Designing a minibinder for ribosomal protein bL25

The target is large ribosomal subunit protein bL25 from Bacillales.

Target sequence: MSTVLQAKERKEFRNSNLTQLRNEGNIPGVVYGNKIESKAIYLNGPDFIKTIRETGRNAVFSLDVEGTKHDVVLSDYQADPLKNEITHLDFRAVDMSQEITAEVRIELVGDAAGVKDGGVLQQPVHELSVSAKPNDIPQSVEVNIADLQVGESITAADIKAGRGFTINTDDETVIASILAPRQEEEISTGEEQEPGIPENQEGRETEANEE

Starting binder sequence: SEFNRLMRKFLSLILNPPENPEESDEAFKELIRELERLIEESEDPEEREELRDLLEDVRHEFEEQRRRRRRQ

The predicted pose of the binder on its target:
């Protein structure tokens, strides 16, 4: 089901105006791509949250900019690193008949046998590069790890078959692995703890000398 | 407003949760605590209702993200 978000074109670009838009509950953004000129916009934050929670981050939705509708995906965003707040949204207009590439979250499912045996689960990558038509991009790729034993791993090659989309990630990329239980590094700390020590102790203790 | 600032923080947790599960959980808990504080301090019934609605959404999302991790 296509969700329609309402947006308005921004005519003012000064920072004080952006702050005011955010204080009114809006999030500034831009729409670009698919043979359109870039448009600076803003939209209602709560409406956007509702939309992405219903449809998923990677979904295509309709963005109505003052009467002109675009099929868009969320392409990028900007956040304030000190406040951890989203400050700007980048939407890419897409052609529904053409493939796009997106990053899609990996969800590991199942309780790995190796972890039950004391191993440590590692997940080196959390997203996969995927190509498909916009409506065929999944919200996540589930990877079953229940049968992984200590010392085993799953690669991108292991998960590519049988899908309605293409996984572009290199075949050799490790998705998940079970490592042997971590051991503390013990000895390189060395022993030569006191290689040149003991100065003052030397000098002072010779007070035995004075007296 | 404080509501809109917290809404933007919530959106950040939705779009890009920290990869470290403990950091992600702590960020959600902090957001929940801030919302609870604002609800207690608010003198405007309409604002309080909006804050409660947001708090419910944040709690629901927190539970969903934790549920997804448990499947791992």
């Amino acid at each position: 089901m296509s969700t329609v978000l309402q947006a308005k074109e921004r005519k003012e670009f000064r920072n004080s105006n952006l702050t005011q838009l955010r204080n009114e509950g809006n999030i500034p953004g831009v729409v670009y791509g698919n043979k359109i000129e870039s448009k600076a916009i803003y939209l209602n934050g709560p409406d956007f949250i509702k939309t992405i929670r219903e449809t998923g981050r990677n979904a295509v939705f309709s963005l109505d900019v003052e009467g002109t509708k675009h099929d868009v995906v969320l392409s990028d965003y900007q956040a304030d690193p000190l406040k951890n707040e989203i400050t700007h949204l980048d939407f890419r207009a897409v052609d529904m008949s053409q493939e796009i590439t997106a990053e899609v979250r990996i969800e590991l499912v199942g309780d790995a046998a190796g972890v039950k045996d004391g191993g440590v689960l590692q997940q080196p990558v959390h997203e996969l590069s995927v190509s498909a038509k916009p409506n065929d991009i999944p919200q996540s790729v589930e990877v079953n790890i229940a049968d992984l034993q200590v010392g085993e791993s799953i690669t991108a090659a292991d998960i590519k078959a049988g899908r309605g989309f293409t996984i572009n990630t290199d075949d050799e990329t490790v998705i998940a692995s079970i490592l042997a239980p971590r051991q503390e590094e013990e000895i390189s700390t060395g022993e030569e703890q006191e290689p040149g020590i003991p100065e003052n102790q030397e000098g002072r203790e010779t007070e035995a000398n004075e007296e | 407003s404080e509501f809109n600032r917290l809404m933007r923080k919530f959106l950040s947790l939705i779009l890009n949760p920290p990869e470290n599960p403990e950091e992600s959980d702590e960020a959600f808990k902090e957001l929940i605590r801030e919302l609870e504080r604002l609800i207690e301090e608010s003198e405007d019934p309409e604002e309080r209702e909006e804050l409660r609605d947001l708090l419910e959404d944040v709690r629901h999302e927190f539970e969903e993200q934790r549920r997804r991790r448990r499947r791992q």

All structures and outcomes here are computed predictions, not measurements, and real binding may differ.

Round 1. In the binder's first helix, Arg5 lies against target Glu85, and Ser12 against target Glu85 and Ile86. What do Arg5Leu and Ser12Ala do together?

Prediction: The variant is expected to bind more tightly, and it becomes the baseline, the design on which further substitutions are made. Both new residues keep the same neighbours. Leucine and alanine favor helices, and alanine may suit the nonpolar target Ile86 better than serine does, but their effects are not separated here.

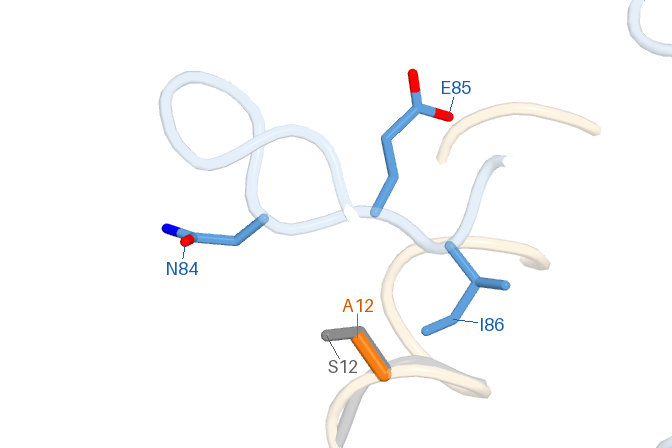
Ser12Ala, with the old side chain in gray, the new one in orange, and target Asn84, Glu85 and Ile86 in blue. Each close-up shows one of several predicted models, with close polar atoms joined by dashes; the text goes by what most predictions agree on, which may be fewer bonds.

Round 2. The binder's loop residue Glu19 touches target His126, while Arg68, in its third helix, grazes target Glu107. What follows from Glu19Arg with Arg68Pro?

Prediction: Modelled binding is about the same, so the baseline stays. Arg19 still meets target His126, and Pro68 makes no lasting contact. Neither original charge seems essential.

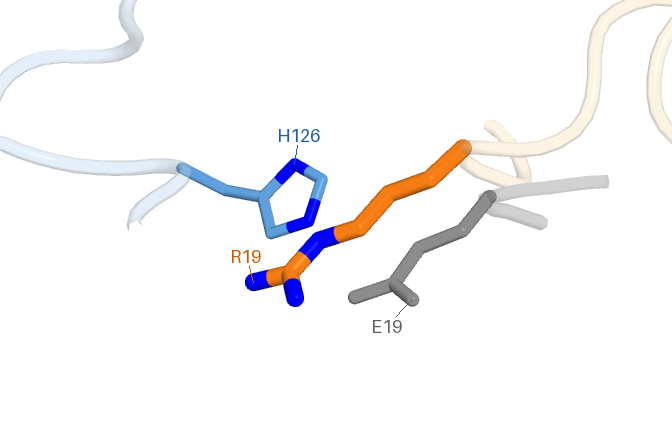
Glu19Arg beside target His126.

Round 3. On the first helix, binder Lys9 touches target Lys83 and Glu85. Binder Leu15 nestles among target Arg57, Leu74, Tyr77 and Ile86, its backbone hydrogen-bonded to that arginine. How do Lys9Gln and Leu15Trp fare?

Prediction: The pair is predicted to bind far more weakly and is dropped. The binder cannot be placed reliably on the target. Tryptophan may be too large for the leucine's site, though Lys9Gln could also contribute.

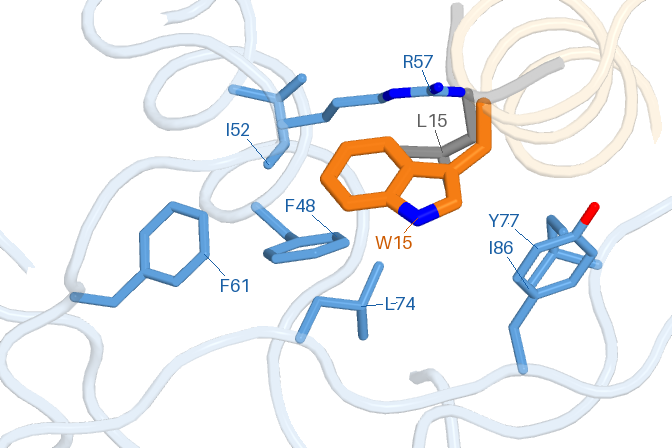
Leu15Trp among target residues including Ile52, Arg57, Leu74, Tyr77 and Ile86.

Round 4. Binder Leu5 rests on target Glu85, and Leu11, further along the same helix, on target Phe48, Ile49 and Ile86. What happens with Leu5Tyr and Leu11Arg?

Prediction: Much weaker binding is expected, and neither substitution is kept. No dependable arrangement of the complex emerges. Burying arginine's charge among three hydrophobic side chains is a plausible cause, although the tyrosine may play a part.

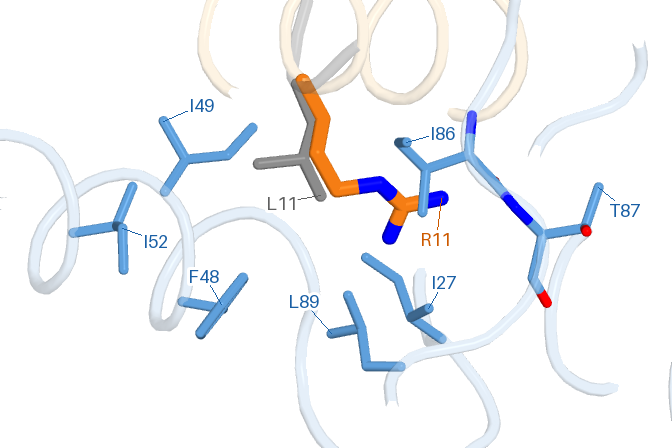
Leu11Arg overlaid on the baseline's pose, with target residues including Phe48, Ile49 and Ile86.

Round 5. Binder Glu19 sits against target His126, and binder Arg68 only brushes target Glu107. Do Glu19Asp and Arg68His make a difference?

Prediction: Computed binding hardly moves, and the baseline stands. Asp19 adds a salt bridge to target Arg105, and His68 hydrogen-bonds to target Glu107. Such polar pairs may only repay the cost of shedding water.

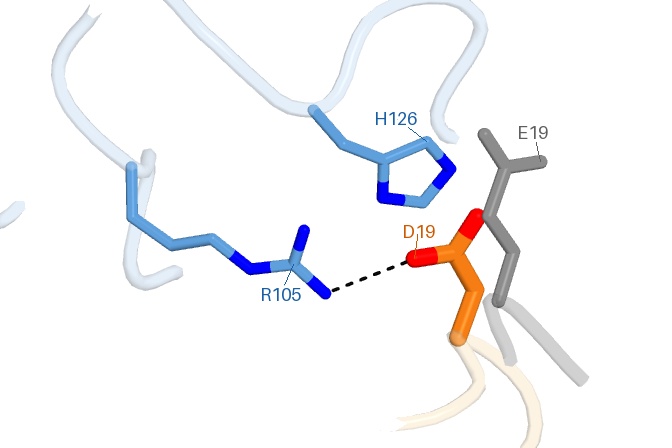
Glu19Asp with target Arg105 and His126.

Round 6. Arg8, in the binder's first helix, forms a salt bridge with target Glu85 and hydrogen-bonds to the backbones of target Arg22 and Ile86. Phe28, in its second helix, has no regular target partner. What about Arg8Leu with Phe28Tyr?

Prediction: This design is predicted to bind far more weakly and is set aside. Leu8 keeps the backbone bond to target Ile86 and reaches target Ile27, but loses the salt bridge and the other hydrogen bond. Those losses are a likely reason, though Tyr28 might disturb the binder's own fold.

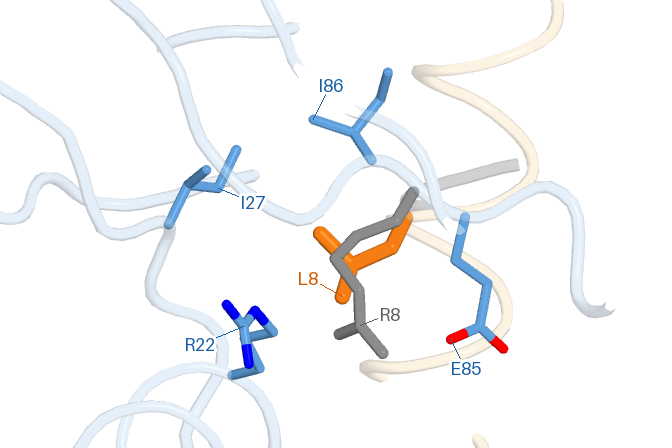
Arg8Leu with target Arg22, Ile27, Glu85 and Ile86.

Round 7. Asp57, in the binder's third helix, makes a salt bridge with target Arg53, while binder Glu19 touches target His126. Where do Glu19Pro and Asp57Trp lead?

Prediction: They lead to much weaker modelled binding and are discarded. Pro19 stays by target His126, and Trp57 lies against target Pro46, Ile49 and Lys50. Target Arg53 loses its salt bridges to binder positions 57 and 61 and its contact with binder Ile14. That may outweigh the new packing, or proline may distort the loop.

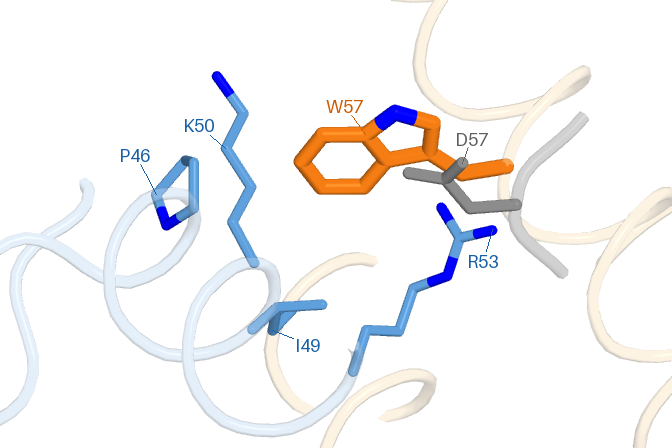
Asp57Trp with target Pro46, Ile49, Lys50 and Arg53.

Round 8. Binder Ala12 faces target Glu85 and Ile86, and a helical turn away Leu15 meets target Arg57, Leu74, Tyr77 and Ile86. What is the effect of Ala12Asp with Leu15Phe?

Prediction: The variant is expected to bind far more weakly, leaving the baseline in place. Its position on the target is uncertain. Either a charge next to target Ile86 or a rigid ring in the leucine's site could be responsible.

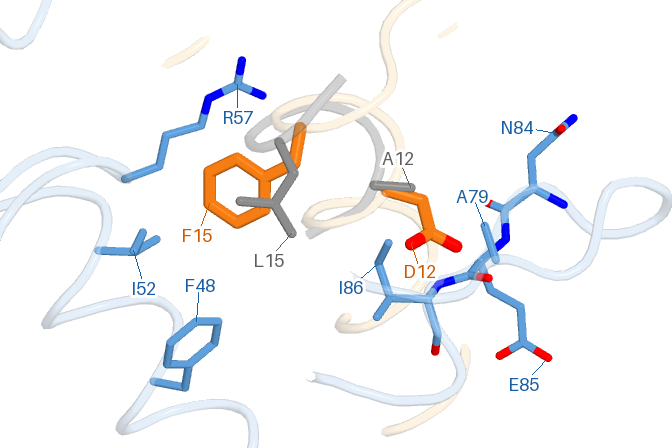
Leu15Phe and Ala12Asp overlaid on the baseline's pose, with target residues including Ile52, Arg57, Glu85 and Ile86.

Round 9. In the binder's loop, Glu19 has target His126 as its only partner. What does Glu19Tyr do?

Prediction: The design is predicted to bind more tightly and becomes the new baseline. Tyr19 lies against target Arg105 and His126 and hydrogen-bonds to target Glu127. The backbones of binder Pro17 and Pro18 also gain hydrogen bonds to target Arg105. A ring tipped with a hydroxyl probably anchors the loop in a way that arginine, aspartate and proline cannot.

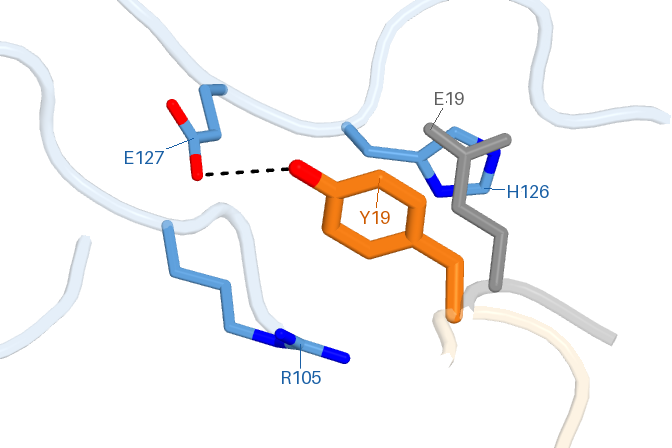
Glu19Tyr with target Arg105, His126 and Glu127.

Round 10. Binder Leu15 now sits among target Ile52, Leu74, Tyr77 and Ile86, with its backbone bonded to target Arg57. How does Leu15Trp fare alone?

Prediction: It is computed to bind far more weakly, so leucine stays. Trp15 keeps the backbone bond but trades target Ile52 and Ile86 for packing against the polar target Arg57 and Asp76. The large ring apparently fits the hydrophobic site poorly, which could also explain round 3.

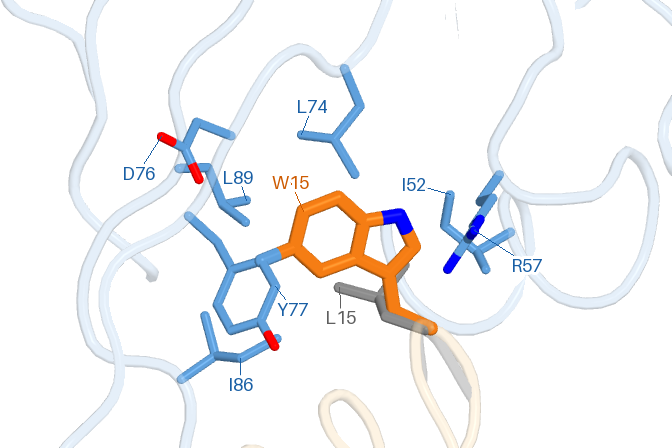
Leu15Trp with target residues including Ile52, Arg57, Asp76, Tyr77 and Ile86.

Round 11. Near the start of the first helix, binder Asn4 hydrogen-bonds to the backbone of target Asn23 and touches target Gly25. What comes of Asn4Val?

Prediction: Weaker binding is expected, and asparagine is retained. Val4 still touches target Gly25, but its side chain cannot form the hydrogen bond, which probably accounts for the loss.

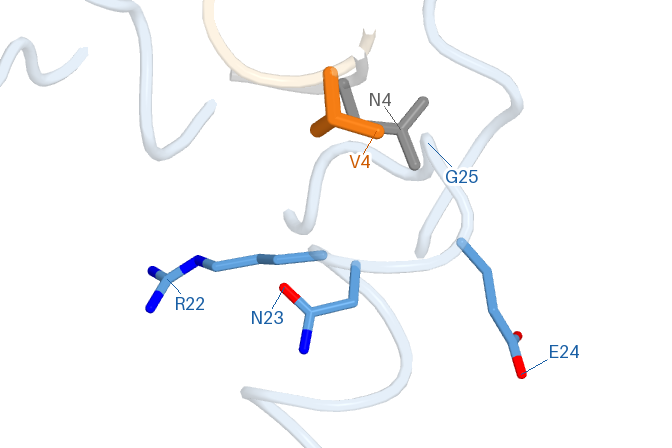
Asn4Val with target Arg22, Asn23, Glu24 and Gly25.

Round 12. Binder Leu5 leans on target Glu85. Does Leu5Asn change anything?

Prediction: The variant is predicted to bind about as tightly as the baseline, which is kept. Asn5 touches the same glutamate, suggesting that this position does not need a hydrophobic side chain.

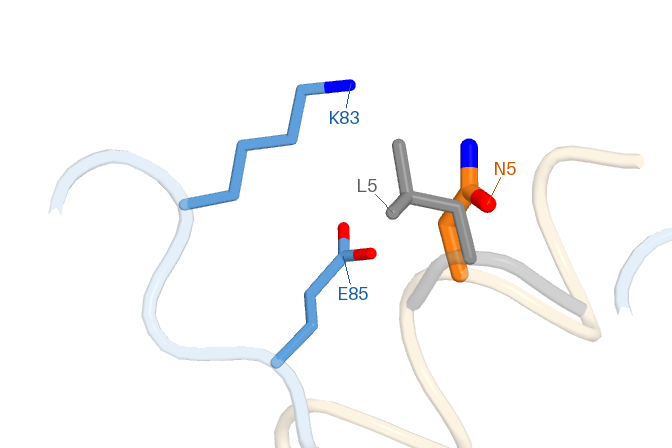
Leu5Asn with target Lys83 and Glu85.

Round 13. Met7, on the binder's first helix, stretches across target Gly25, Gly45, Pro46 and Ile49. What should we expect from Met7Phe?

Prediction: Modelled binding is far weaker, and the substitution is rejected. Phe7 keeps target Pro46 and Ile49 but loses both glycines. Flexible methionine seems to follow this surface more closely than a flat ring can.

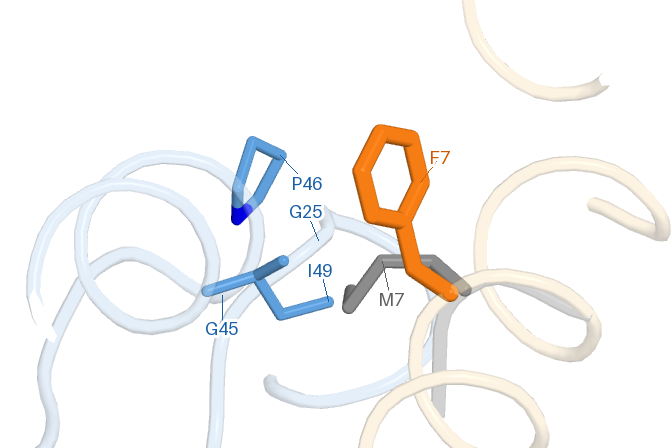
Met7Phe with target Gly25, Gly45, Pro46 and Ile49.

Round 14. Binder Asn4 bonds to the backbone of target Asn23, and binder Ala12 rests on target Ile86. How do Asn4Leu and Ala12Val compare with the baseline?

Prediction: Together they are predicted to bind much more weakly, and neither is carried forward. Leu4 touches target Asn23 and Gly25 without the hydrogen bond, and Val12 adds a contact with target Glu85. Binder Met7 and Arg8 lose packing against target Gly25 and Arg22, respectively. The missing bond may combine with a shift of the helix caused by the branched valine.

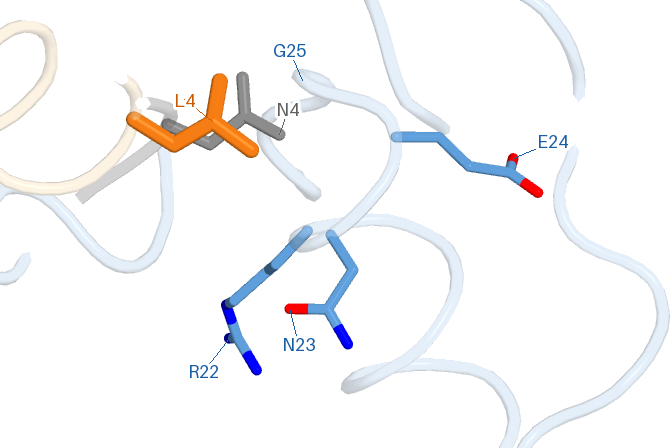
Asn4Leu with target Arg22, Asn23, Glu24 and Gly25.

Round 15. Binder Ala12 and Leu15 share target Ile86, and the leucine also reaches target Ile52, Leu74 and Tyr77. What results from Ala12Pro with Leu15Met?

Prediction: Computed binding weakens sharply, so the baseline holds. Pro12 stays on target Ile86, and Met15 keeps the leucine's partners except target Ile52. Binder Lys9 loses both its contacts. Proline may kink the helix, but a cost from methionine cannot be excluded.

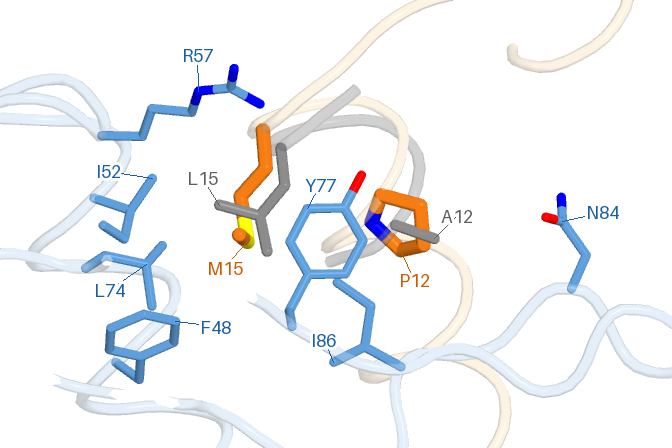
Leu15Met and Ala12Pro with target residues including Ile52, Leu74, Tyr77 and Ile86.

Round 16. Binder Leu5 touches target Glu85, whereas Phe62, in the binder's third helix, has no consistent target contact. What do Leu5Arg and Phe62Leu bring?

Prediction: Expected binding is essentially unchanged, and the pair is not adopted. Arg5 meets target Glu85, and Leu62 has no regular partner either. Restoring arginine without apparent cost hints that Ser12Ala matters more in round 1, though it is never tested alone.

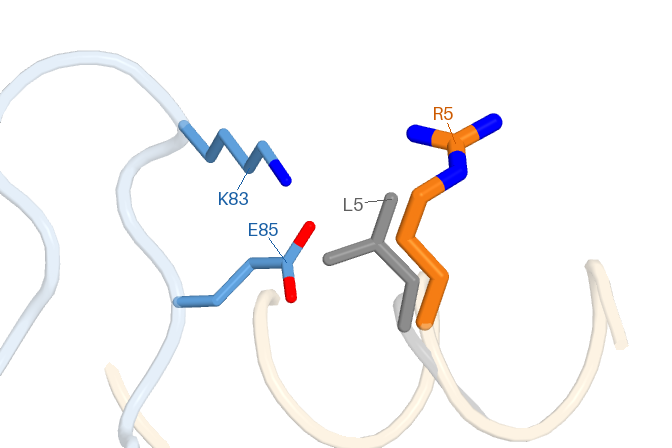
Leu5Arg with target Lys83 and Glu85.

Round 17. Binder Asn4 contacts target Asn23 and Gly25, and binder Lys9 lies along target Lys83 and Glu85. What happens with Asn4His and Lys9Asp?

Prediction: The design is predicted to bind far more weakly and is dropped. His4 preserves the hydrogen bond to target Asn23, and Asp9 swaps the lysine's packing for a bond to the backbone of target Glu85. The contacts give no clear explanation, though repulsion from that glutamate or histidine's bulk may contribute.

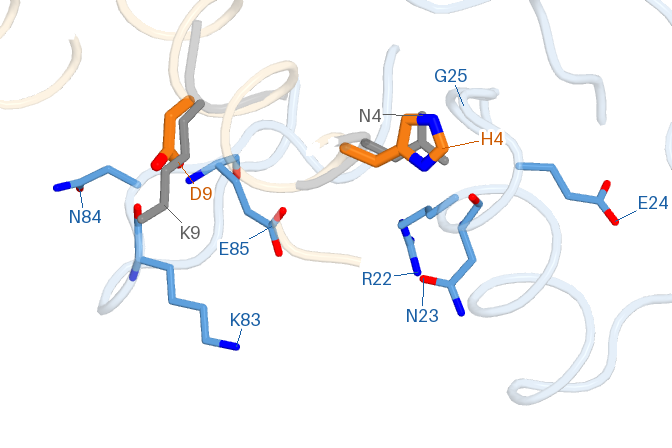
Asn4His and Lys9Asp with target residues including Asn23, Gly25, Lys83 and Glu85.

Round 18. Binder Leu11 is set against target Phe48, Ile49 and Ile86. What does Leu11Arg do by itself?

Prediction: Far weaker binding is expected, and leucine remains. The modelled binder finds no reliable placement. This substitution alone is enough to reproduce the outcome of round 4, probably because the hydrophobic patch offers nothing to balance a charge.

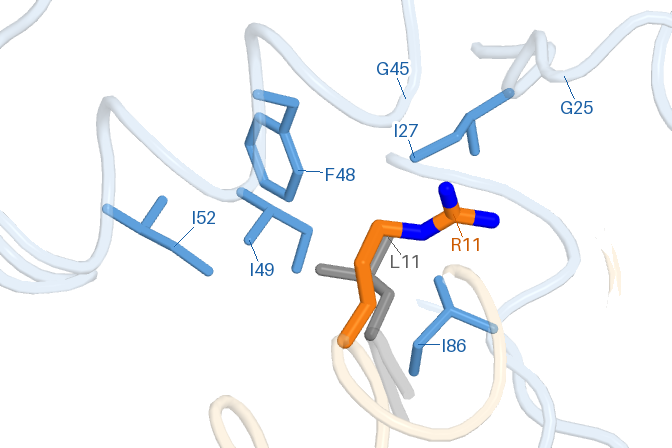
Leu11Arg with target residues including Phe48, Ile49, Ile52 and Ile86.

The best design overall comes from round 9. It carries Arg5Leu, Ser12Ala and Glu19Tyr, has a confidently modelled interface, and is predicted to bind far more tightly than the starting design.

Final binder sequence: SEFNLLMRKFLALILNPPYNPEESDEAFKELIRELERLIEESEDPEEREELRDLLEDVRHEFEEQRRRRRRQ

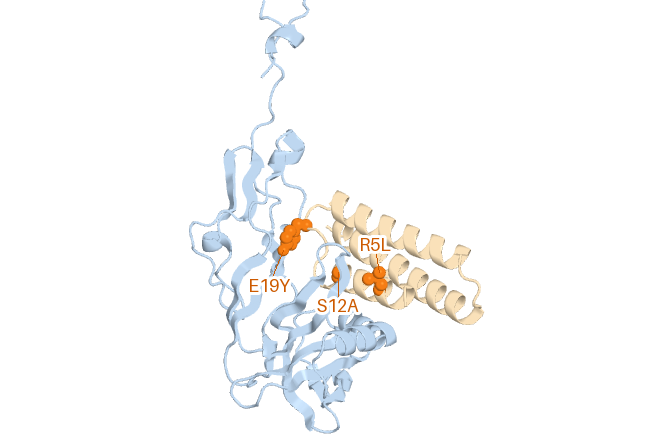
The final complex, with the target in pale blue, the binder in pale orange, and side chains that differ from the start as orange spheres.

The predictions favor a binder whose first helix lays closely fitting nonpolar side chains on the target: Met7 over target Gly25 and Gly45, Leu11 on target Phe48, Ile49 and Ile86, and Leu15 by target Leu74 and Tyr77. They favor keeping a small alanine at binder position 12, Asn4 and Arg8 for hydrogen bonds to the target backbone, Lys9 beside target Glu85, and acidic third-helix residues near target Arg53, although of these only Asn4 is tested alone. In the loop, they favor tyrosine at position 19, against target Arg105, His126 and Glu127. Binder positions 5, 62 and 68 appear tolerant.

The clearest things to avoid in the binder are arginine at 11, large rings at 7 and 15, and loss of the hydrogen bond at 4. Paired substitutions also caution against charge, branching or proline at 12, leucine at 8, aspartate at 9 and tryptophan at 57.